Researcher: The target is a cathepsin propeptide inhibitor domain-containing protein from Dryophthorinae.

Target sequence: MSNLLSVDEEWANFKTKFNKSYESEEESQKRYEIFKENYHKVLEHNKKYEAGEVTSSLAINQFSDQSSDEFSSQACGLKCGLKATGLKSTAPQ

Starting minibinder: HSQSKKGGKKIKLSKKQAEELLEMMLGMMQMMMIFLDDPEEDPDLELYEELADIFEPHVKIIMENVDSPDIQKMLRKLLKLIKKLRAALAKKSQ

The predicted pose of the binder on its target:
Amino acid sequence: MSNLLSVDEEWANFKTKFNKSYESEEESQKRYEIFKENYHKVLEHNKKYEAGEVTSSLAINQFSDQSSDEFSSQACGLKCGLKATGLKSTAPQ
Amino acid sequence: HSQSKKGGKKIKLSKKQAEELLEMMLGMMQMMMIFLDDPEEDPDLELYEELADIFEPHVKIIMENVDSPDIQKMLRKLLKLIKKLRAALAKKSQ
């Protein structure tokens, strides 16, 4: 399996697993390029993990279509929500 | 009166709510580690430290409120990952 085919399969699996729906083809292409960059970083880190150079592996997750700047903006909002509300009672989902 | 309202009482969570919060925290921690691992990135180290400071008490509160052995195992993993994240942040900031 070539690395390119593996990336496209991982991208399809990512979108399905995390229910991704993008508003336009332009946005979808942007997200795909960001995802590829993040996936490549995960692969490089995990080579170090398999070689015993680090003690934990990394994984693709629901935020893996975000750049560092986009992640920081979203994380700042989530931080504020967690500080403001803390852990709430068992309200229905 | 305000102290009892702010956090003196344990918070009840369903197993599903705990799983969703844990998945969110795990995903965010993974992204922070991914960006810290790349020398070409310039992540917001202060934000990442603030997130770790917020996540750790939430993990501990969930440990006190959720009886599921699977959730408890994941919570212990998250505390270990928070420690690794803090170590990575300290190294990057030097």
């Amino acid at each position: 399996m070539s690395n390119l085919l593996s990336v496209d399969e991982e991208w399809a699996n990512f979108k399905t697993k995390f229910n991704k729906s993008y508003e336009s083809e332009e946005e979808s292409q942007k997200r795909y390029e960001i995802f590829k960059e993040n996936y490549h970083k995960v692969l490089e880190h995990n080579k170090k993990y398999e070689a015993g150079e680090v003690t934990s592996s990394l994984a693709i997750n629901q935020f893996s279509d975000q750049s560092s700047d986009e992640f920081s903006s979203q994380a700042c909002g989530l931080k504020c929500g967690l500080k403001a509300t803390g852990l709430k009672s068992t309200a229905p989902q | 009166h305000s102290q009892s309202k702010k956090g003196g009482k344990k918070i009840k969570l369903s197993k599903k709510q705990a799983e969703e919060l844990l998945e969110m925290m795990l995903g965010m921690m993974q992204m922070m580690m991914i960006f810290l691992d790349d020398p070409e990135e310039d992540p917001d180290l202060e934000l990442y430290e603030e997130l770790a400071d917020i996540f750790e008490p939430h993990v501990k509160i969930i440990m006190e409120n959720v009886d599921s052995p699977d959730i408890q195992k994941m919570l212990r993993k998250l505390l270990k990952l928070i420690k690794k994240l803090r170590a990575a942040l300290a190294k990057k900031s030097q």

Modeller: All structures and binding outcomes here are computed, not measured.

Researcher: What do Q30E and D37E do in the binder's first helix?

Modeller: Predicted binding is stronger, so this candidate becomes the current lead. Glu30 keeps glutamine's contact with target Leu58 and its hydrogen bond to the Ala59 backbone, and adds packing on Ala59 and a hydrogen bond to Asn61. Glu37 still engages target His45 but loses aspartate's salt bridge to Lys48. The extra bond at position 30 may help, though neither mutation is tested alone.

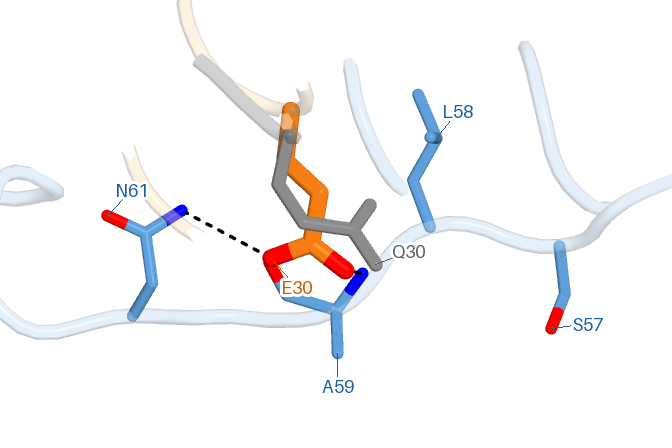
Q30E beside target Leu58, Ala59 and Asn61, with the old side chain gray, the new one orange and target residues blue. The close-ups each come from a single predicted structure, whose polar contacts are dashed; the text follows the consensus of the predictions, so the two can differ.

Researcher: What about M32I and I34E, in the same helix?

Modeller: They are inferior to the current lead by the score. Ile32 meets target Phe71 as methionine did. Glu34 retains target Lys41 and Val42 but loses Asn38. A charge against valine may be costly even with a lysine nearby.

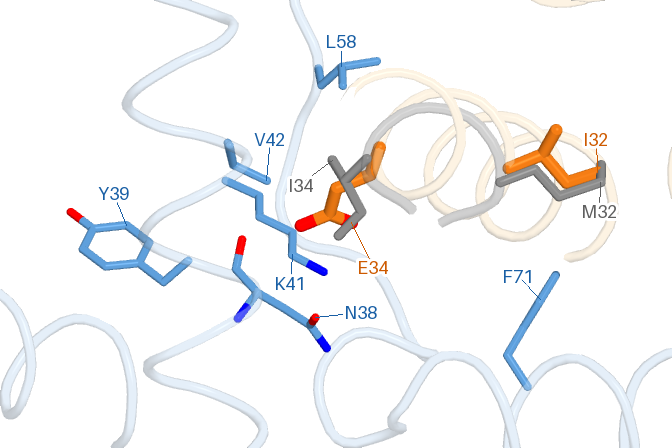
I34E and M32I near target Asn38, Lys41, Val42 and Phe71.

Researcher: And I34P, with L47I in the second helix?

Modeller: Predicted binding is much weaker. Pro34 trades target Asn38 and Val42 for Leu58, while Ile47 loses Cys76 and only grazes Ser72 and Ala75. Proline lacks the backbone hydrogen a helix needs, so distortion could explain why binder Glu30 also lets go of target Ala59.

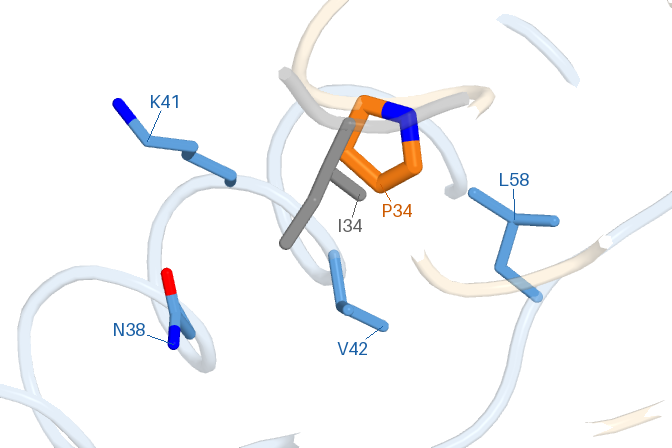
I34P with target Asn38, Lys41, Val42 and Leu58.

Researcher: How do E37Y and L47M fare?

Modeller: They are predicted to diminish binding sharply. Tyr37 rests against target His45 without glutamate's hydrogen bond, and Met47 keeps target Ser72 but not Cys76. Binder Glu30 loses its hydrogen bonds too, so the damage may extend beyond the mutated sites.

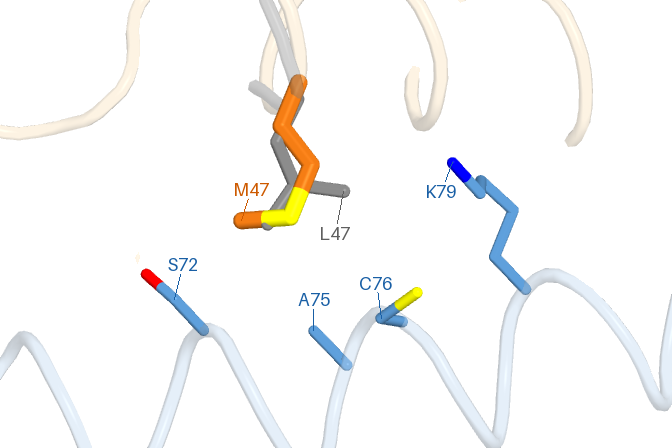
L47M near target Ser72 and Cys76.

Researcher: Suppose the first helix takes G27L and F35L.

Modeller: That candidate is far inferior by the score. Glycine hardly reached target Asn61 and Phe63, whereas Leu27 packs against both and forms a backbone hydrogen bond to Asn61. Leu35 keeps target Ser68 and Phe71 but gives up Asn38 and Ser67. Binder Met24 also leaves target Leu78 and Leu82, perhaps because the bulk at position 27 displaces the helix.

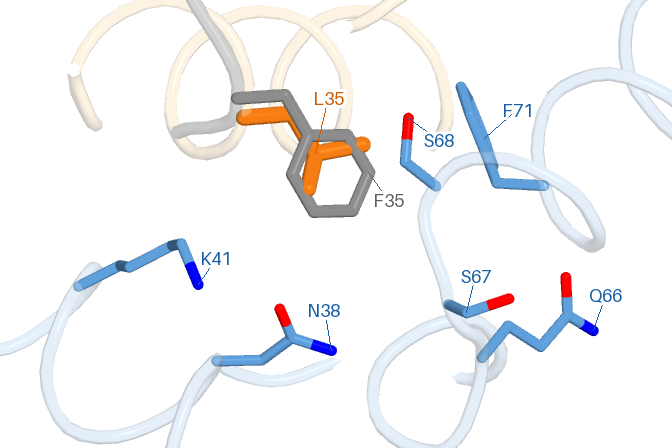
F35L among target Asn38, Ser67, Ser68 and Phe71.

Researcher: What of E50Q in the second helix and K84V in the third?

Modeller: Predicted binding is about the same, and the current lead stays. Gln50 replaces a salt bridge to target Lys79 with a hydrogen bond, suggesting a neutral polar partner can serve. Lys84 lay against target Val54, while Val84 only brushes Val54 and Thr55.

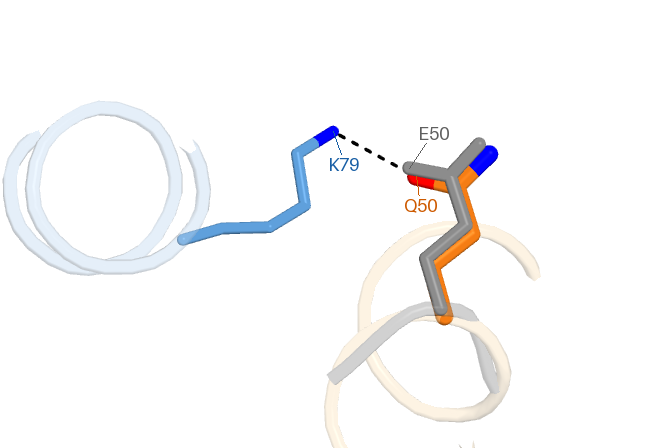
E50Q and target Lys79.

Researcher: Do M24W and M28D, both in the first helix, change anything?

Modeller: They make predicted binding weaker. Trp24 holds target Phe63 and Leu78 but loses Leu82. Asp28 retains target Phe63 and Phe71 but loses Ala75 and Leu78. This patch is hydrophobic, so a short, charged side chain probably suits it less than flexible methionine.

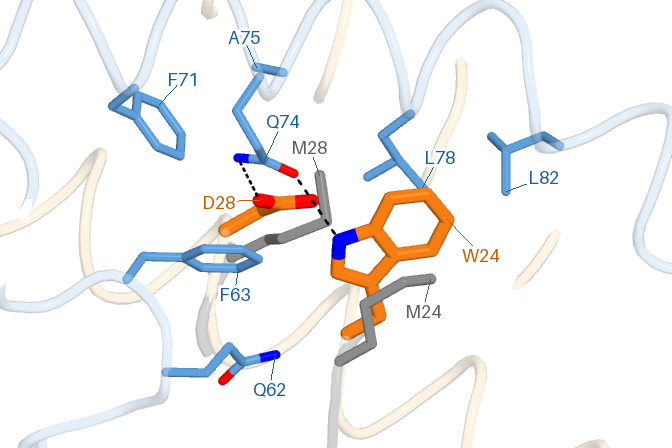
M24W and M28D near target Phe63, Phe71, Ala75, Leu78 and Leu82.

Researcher: How about L13P in the opening loop, with M33W in the first helix?

Modeller: The pair is inferior by the score. Leu13 made only glancing contact with target Leu87, and proline makes no steady contact. Trp33 lies on target Leu58 just as methionine did. These small differences do not explain the result.

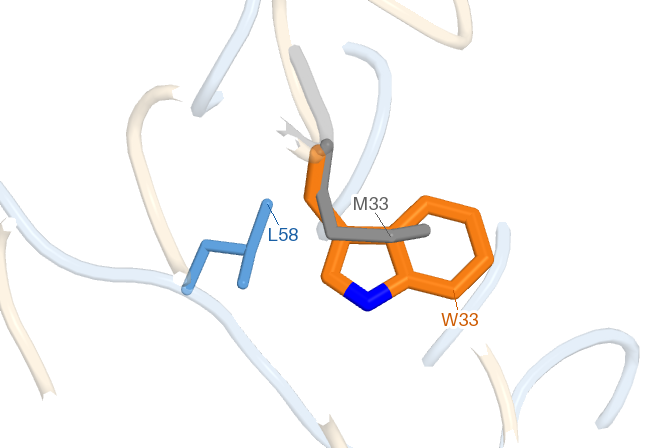
M33W beside target Leu58.

Researcher: What happens with M32F, plus L81F in the third helix?

Modeller: Predicted binding becomes far weaker. Phe32 still meets target Phe71, and Phe81 still meets Ser56 and Leu58. The larger rings gain no partners and may crowd the interface, since binder Ile34 loses target Val42 and binder Phe35 loses target Asn38.

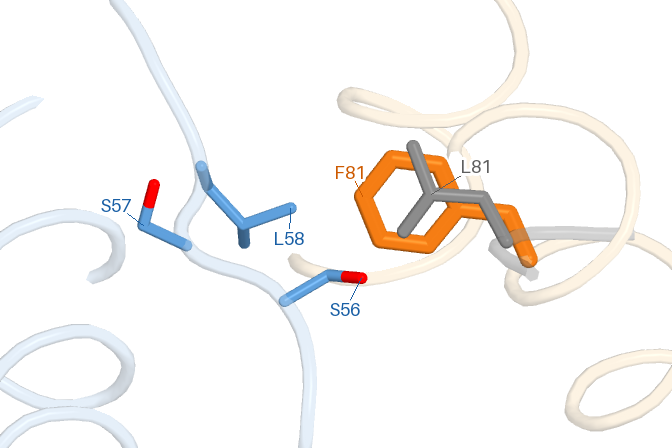
L81F beside target Ser56 and Leu58.

Researcher: And L47M together with L51F, in the second helix?

Modeller: This is predicted to diminish binding. Met47 again misses target Cys76. Phe51 adds target Ala75 to leucine's contact with Lys79, but binder Tyr48 comes away from target Phe71. The ring may gain its contact at a neighbor's expense.

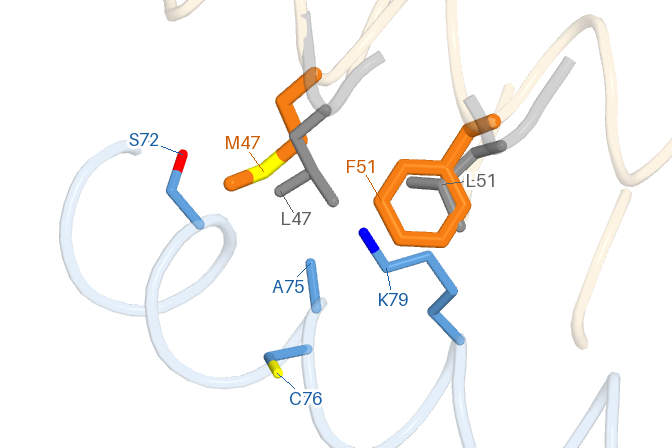
L47M and L51F with target Ser72, Ala75, Cys76 and Lys79.

Researcher: Where do E23T and F35M leave the first helix?

Modeller: They leave predicted binding essentially unchanged and are not kept. Thr23 skims target Gln62, as glutamate did. Met35 retains only target Ser68, losing Asn38, Ser67 and Phe71. The ring therefore seems dispensable here, which cautions against blaming F35L alone for the earlier drop.

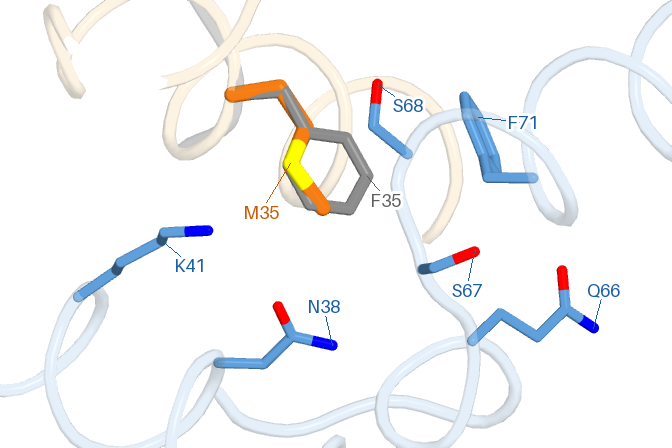
F35M with target Asn38, Ser67, Ser68 and Phe71.

Researcher: What about M24F and L47W?

Modeller: They are far inferior by the score. Phe24, like tryptophan there, keeps target Phe63 and Leu78 but loses Leu82. Trp47 adds target Ala75, Lys79 and a hydrogen bond to the Ser72 backbone. However, binder Leu51 loses target Lys79 and binder Ile54 loses target Lys83, so the large ring may push the second helix out of place.

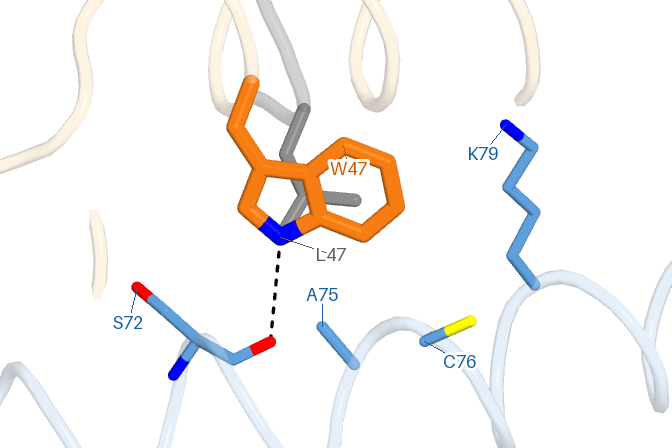
L47W among target Ser72, Ala75, Cys76 and Lys79.

Researcher: How does I11T in the opening loop do, with R76K in the third helix?

Modeller: It is level by the score, so the current lead remains. Thr11 loses isoleucine's contact with target Leu87, which apparently matters little. Neither arginine nor lysine at binder position 76 touches the target steadily.

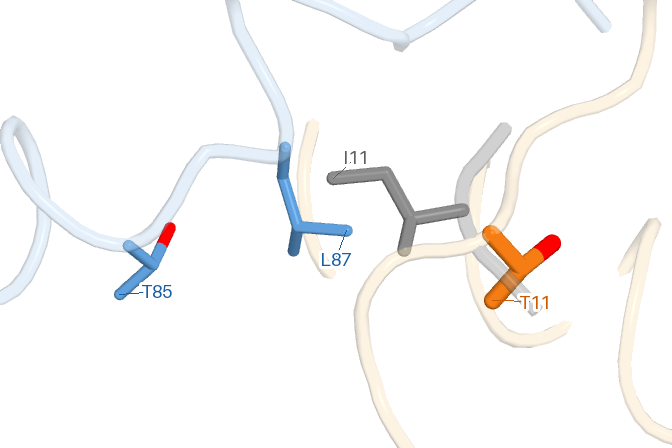
I11T near target Thr85 and Leu87.

Researcher: And K77N with L81Y, both in the third helix?

Modeller: Predicted binding is weaker. The shorter Asn77 loses lysine's hydrogen bond to the target's Ser57 backbone. Tyr81 bonds to that backbone instead and keeps leucine's contacts with Ser56 and Leu58. That exchange does not readily explain the drop, although both candidates with a ring at position 81 fall behind.

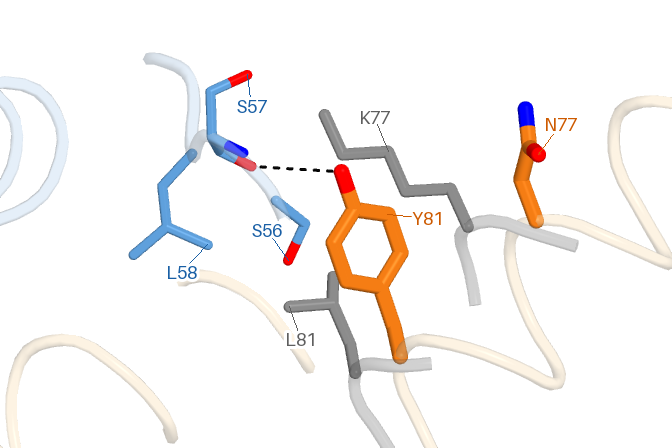
L81Y and K77N along target Ser56, Ser57 and Leu58.

Researcher: What comes of M32K, with E41D in the loop after the first helix?

Modeller: They are predicted to diminish binding greatly. Lys32 scarcely reaches target Phe71, and Asp41 loses glutamate's salt bridge to the target's Lys41. Binder Glu37 also separates from target His45. A charge in the hydrophobic patch, a shortened acid, or both may shift the binder.

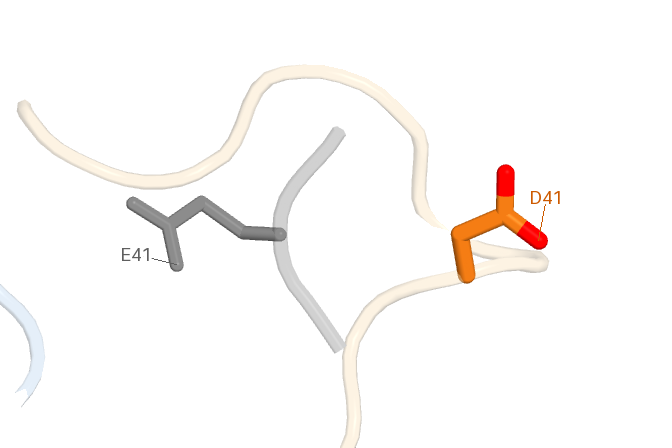
E41D, with the old binder laid onto the new pose and no target residue close enough to draw.

Researcher: How does E37G fare alongside L51F?

Modeller: Predicted binding is much weaker. Gly37 has no side chain to hold target His45, and Phe51 again adds Ala75 to the Lys79 contact. Binder Asp38 now touches target His45, while binder Glu30 loses target Ala59. Together with the tyrosine variant, this suggests that hydrogen bonding from position 37 helps position the first helix.

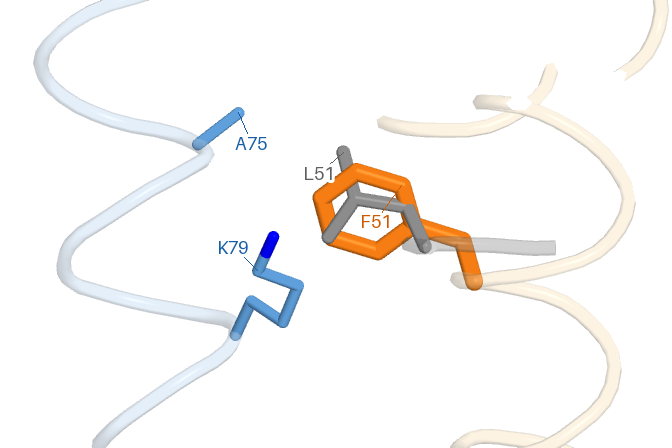
L51F beside target Ala75 and Lys79.

Researcher: What about P57G in the second helix and K84E in the third?

Modeller: They are predicted to boost binding, and this candidate becomes the current lead. Neither proline nor glycine at position 57 makes steady target contact. Where Lys84 leaned on target Val54, Glu84 packs on Thr55 and hydrogen bonds to it and to the backbone of Thr55 and Ser56. Binder Lys77 and Leu81 lose their contacts with that loop. The new bonds plausibly compensate, but removing a helical proline could also contribute.

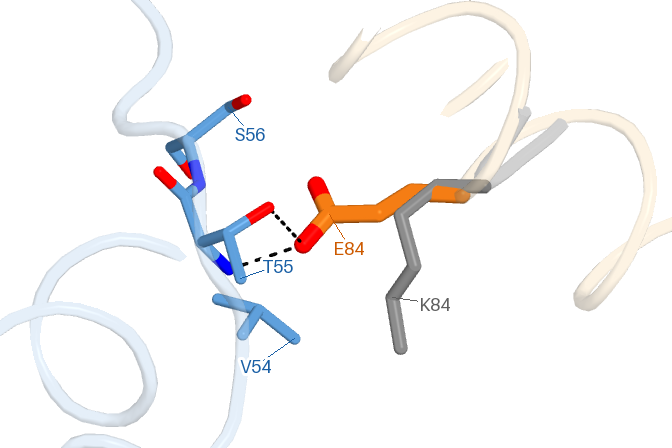
K84E with target Val54, Thr55 and Ser56.

Researcher: Which design comes out best overall?

Modeller: The one carrying Q30E, D37E, P57G and K84E. Its predicted binding is far stronger than the starting design's, and its interface is modelled with confidence.

Final sequence: HSQSKKGGKKIKLSKKQAEELLEMMLGMMEMMMIFLEDPEEDPDLELYEELADIFEGHVKIIMENVDSPDIQKMLRKLLKLIKELRAALAKKSQ

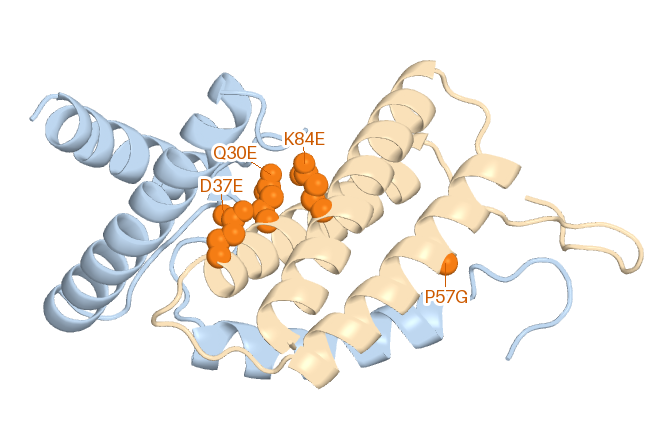
The final complex, with the target pale blue, the binder pale orange and side chains that differ from the start as orange spheres.

Researcher: What does this target want from a binder?

Modeller: The predictions favor flexible hydrophobic side chains at the center, where binder Met24, Met28, Met31 and Met32 cover target Phe63, Phe71, Leu78 and Leu82. Binder Ile34 suits target Val42, and leucines at binder positions 47 and 51 suit the stretch from target Ser72 to Lys79.

Around that center they favor glutamates: binder Glu30 for target Ala59 and Asn61, Glu37 for target His45, Glu41 for target Lys41, and Glu84 for target Thr55 and Ser56. Binder positions 11, 23, 35, 50 and 76 appear to tolerate some change.

They disfavor charges at binder positions 28, 32 and 34, proline at 34, bulk at 27, and aromatic rings at 24, 32, 47, 51 and 81, even where these add contacts. Because every mutation comes paired with another, each preference remains an inference.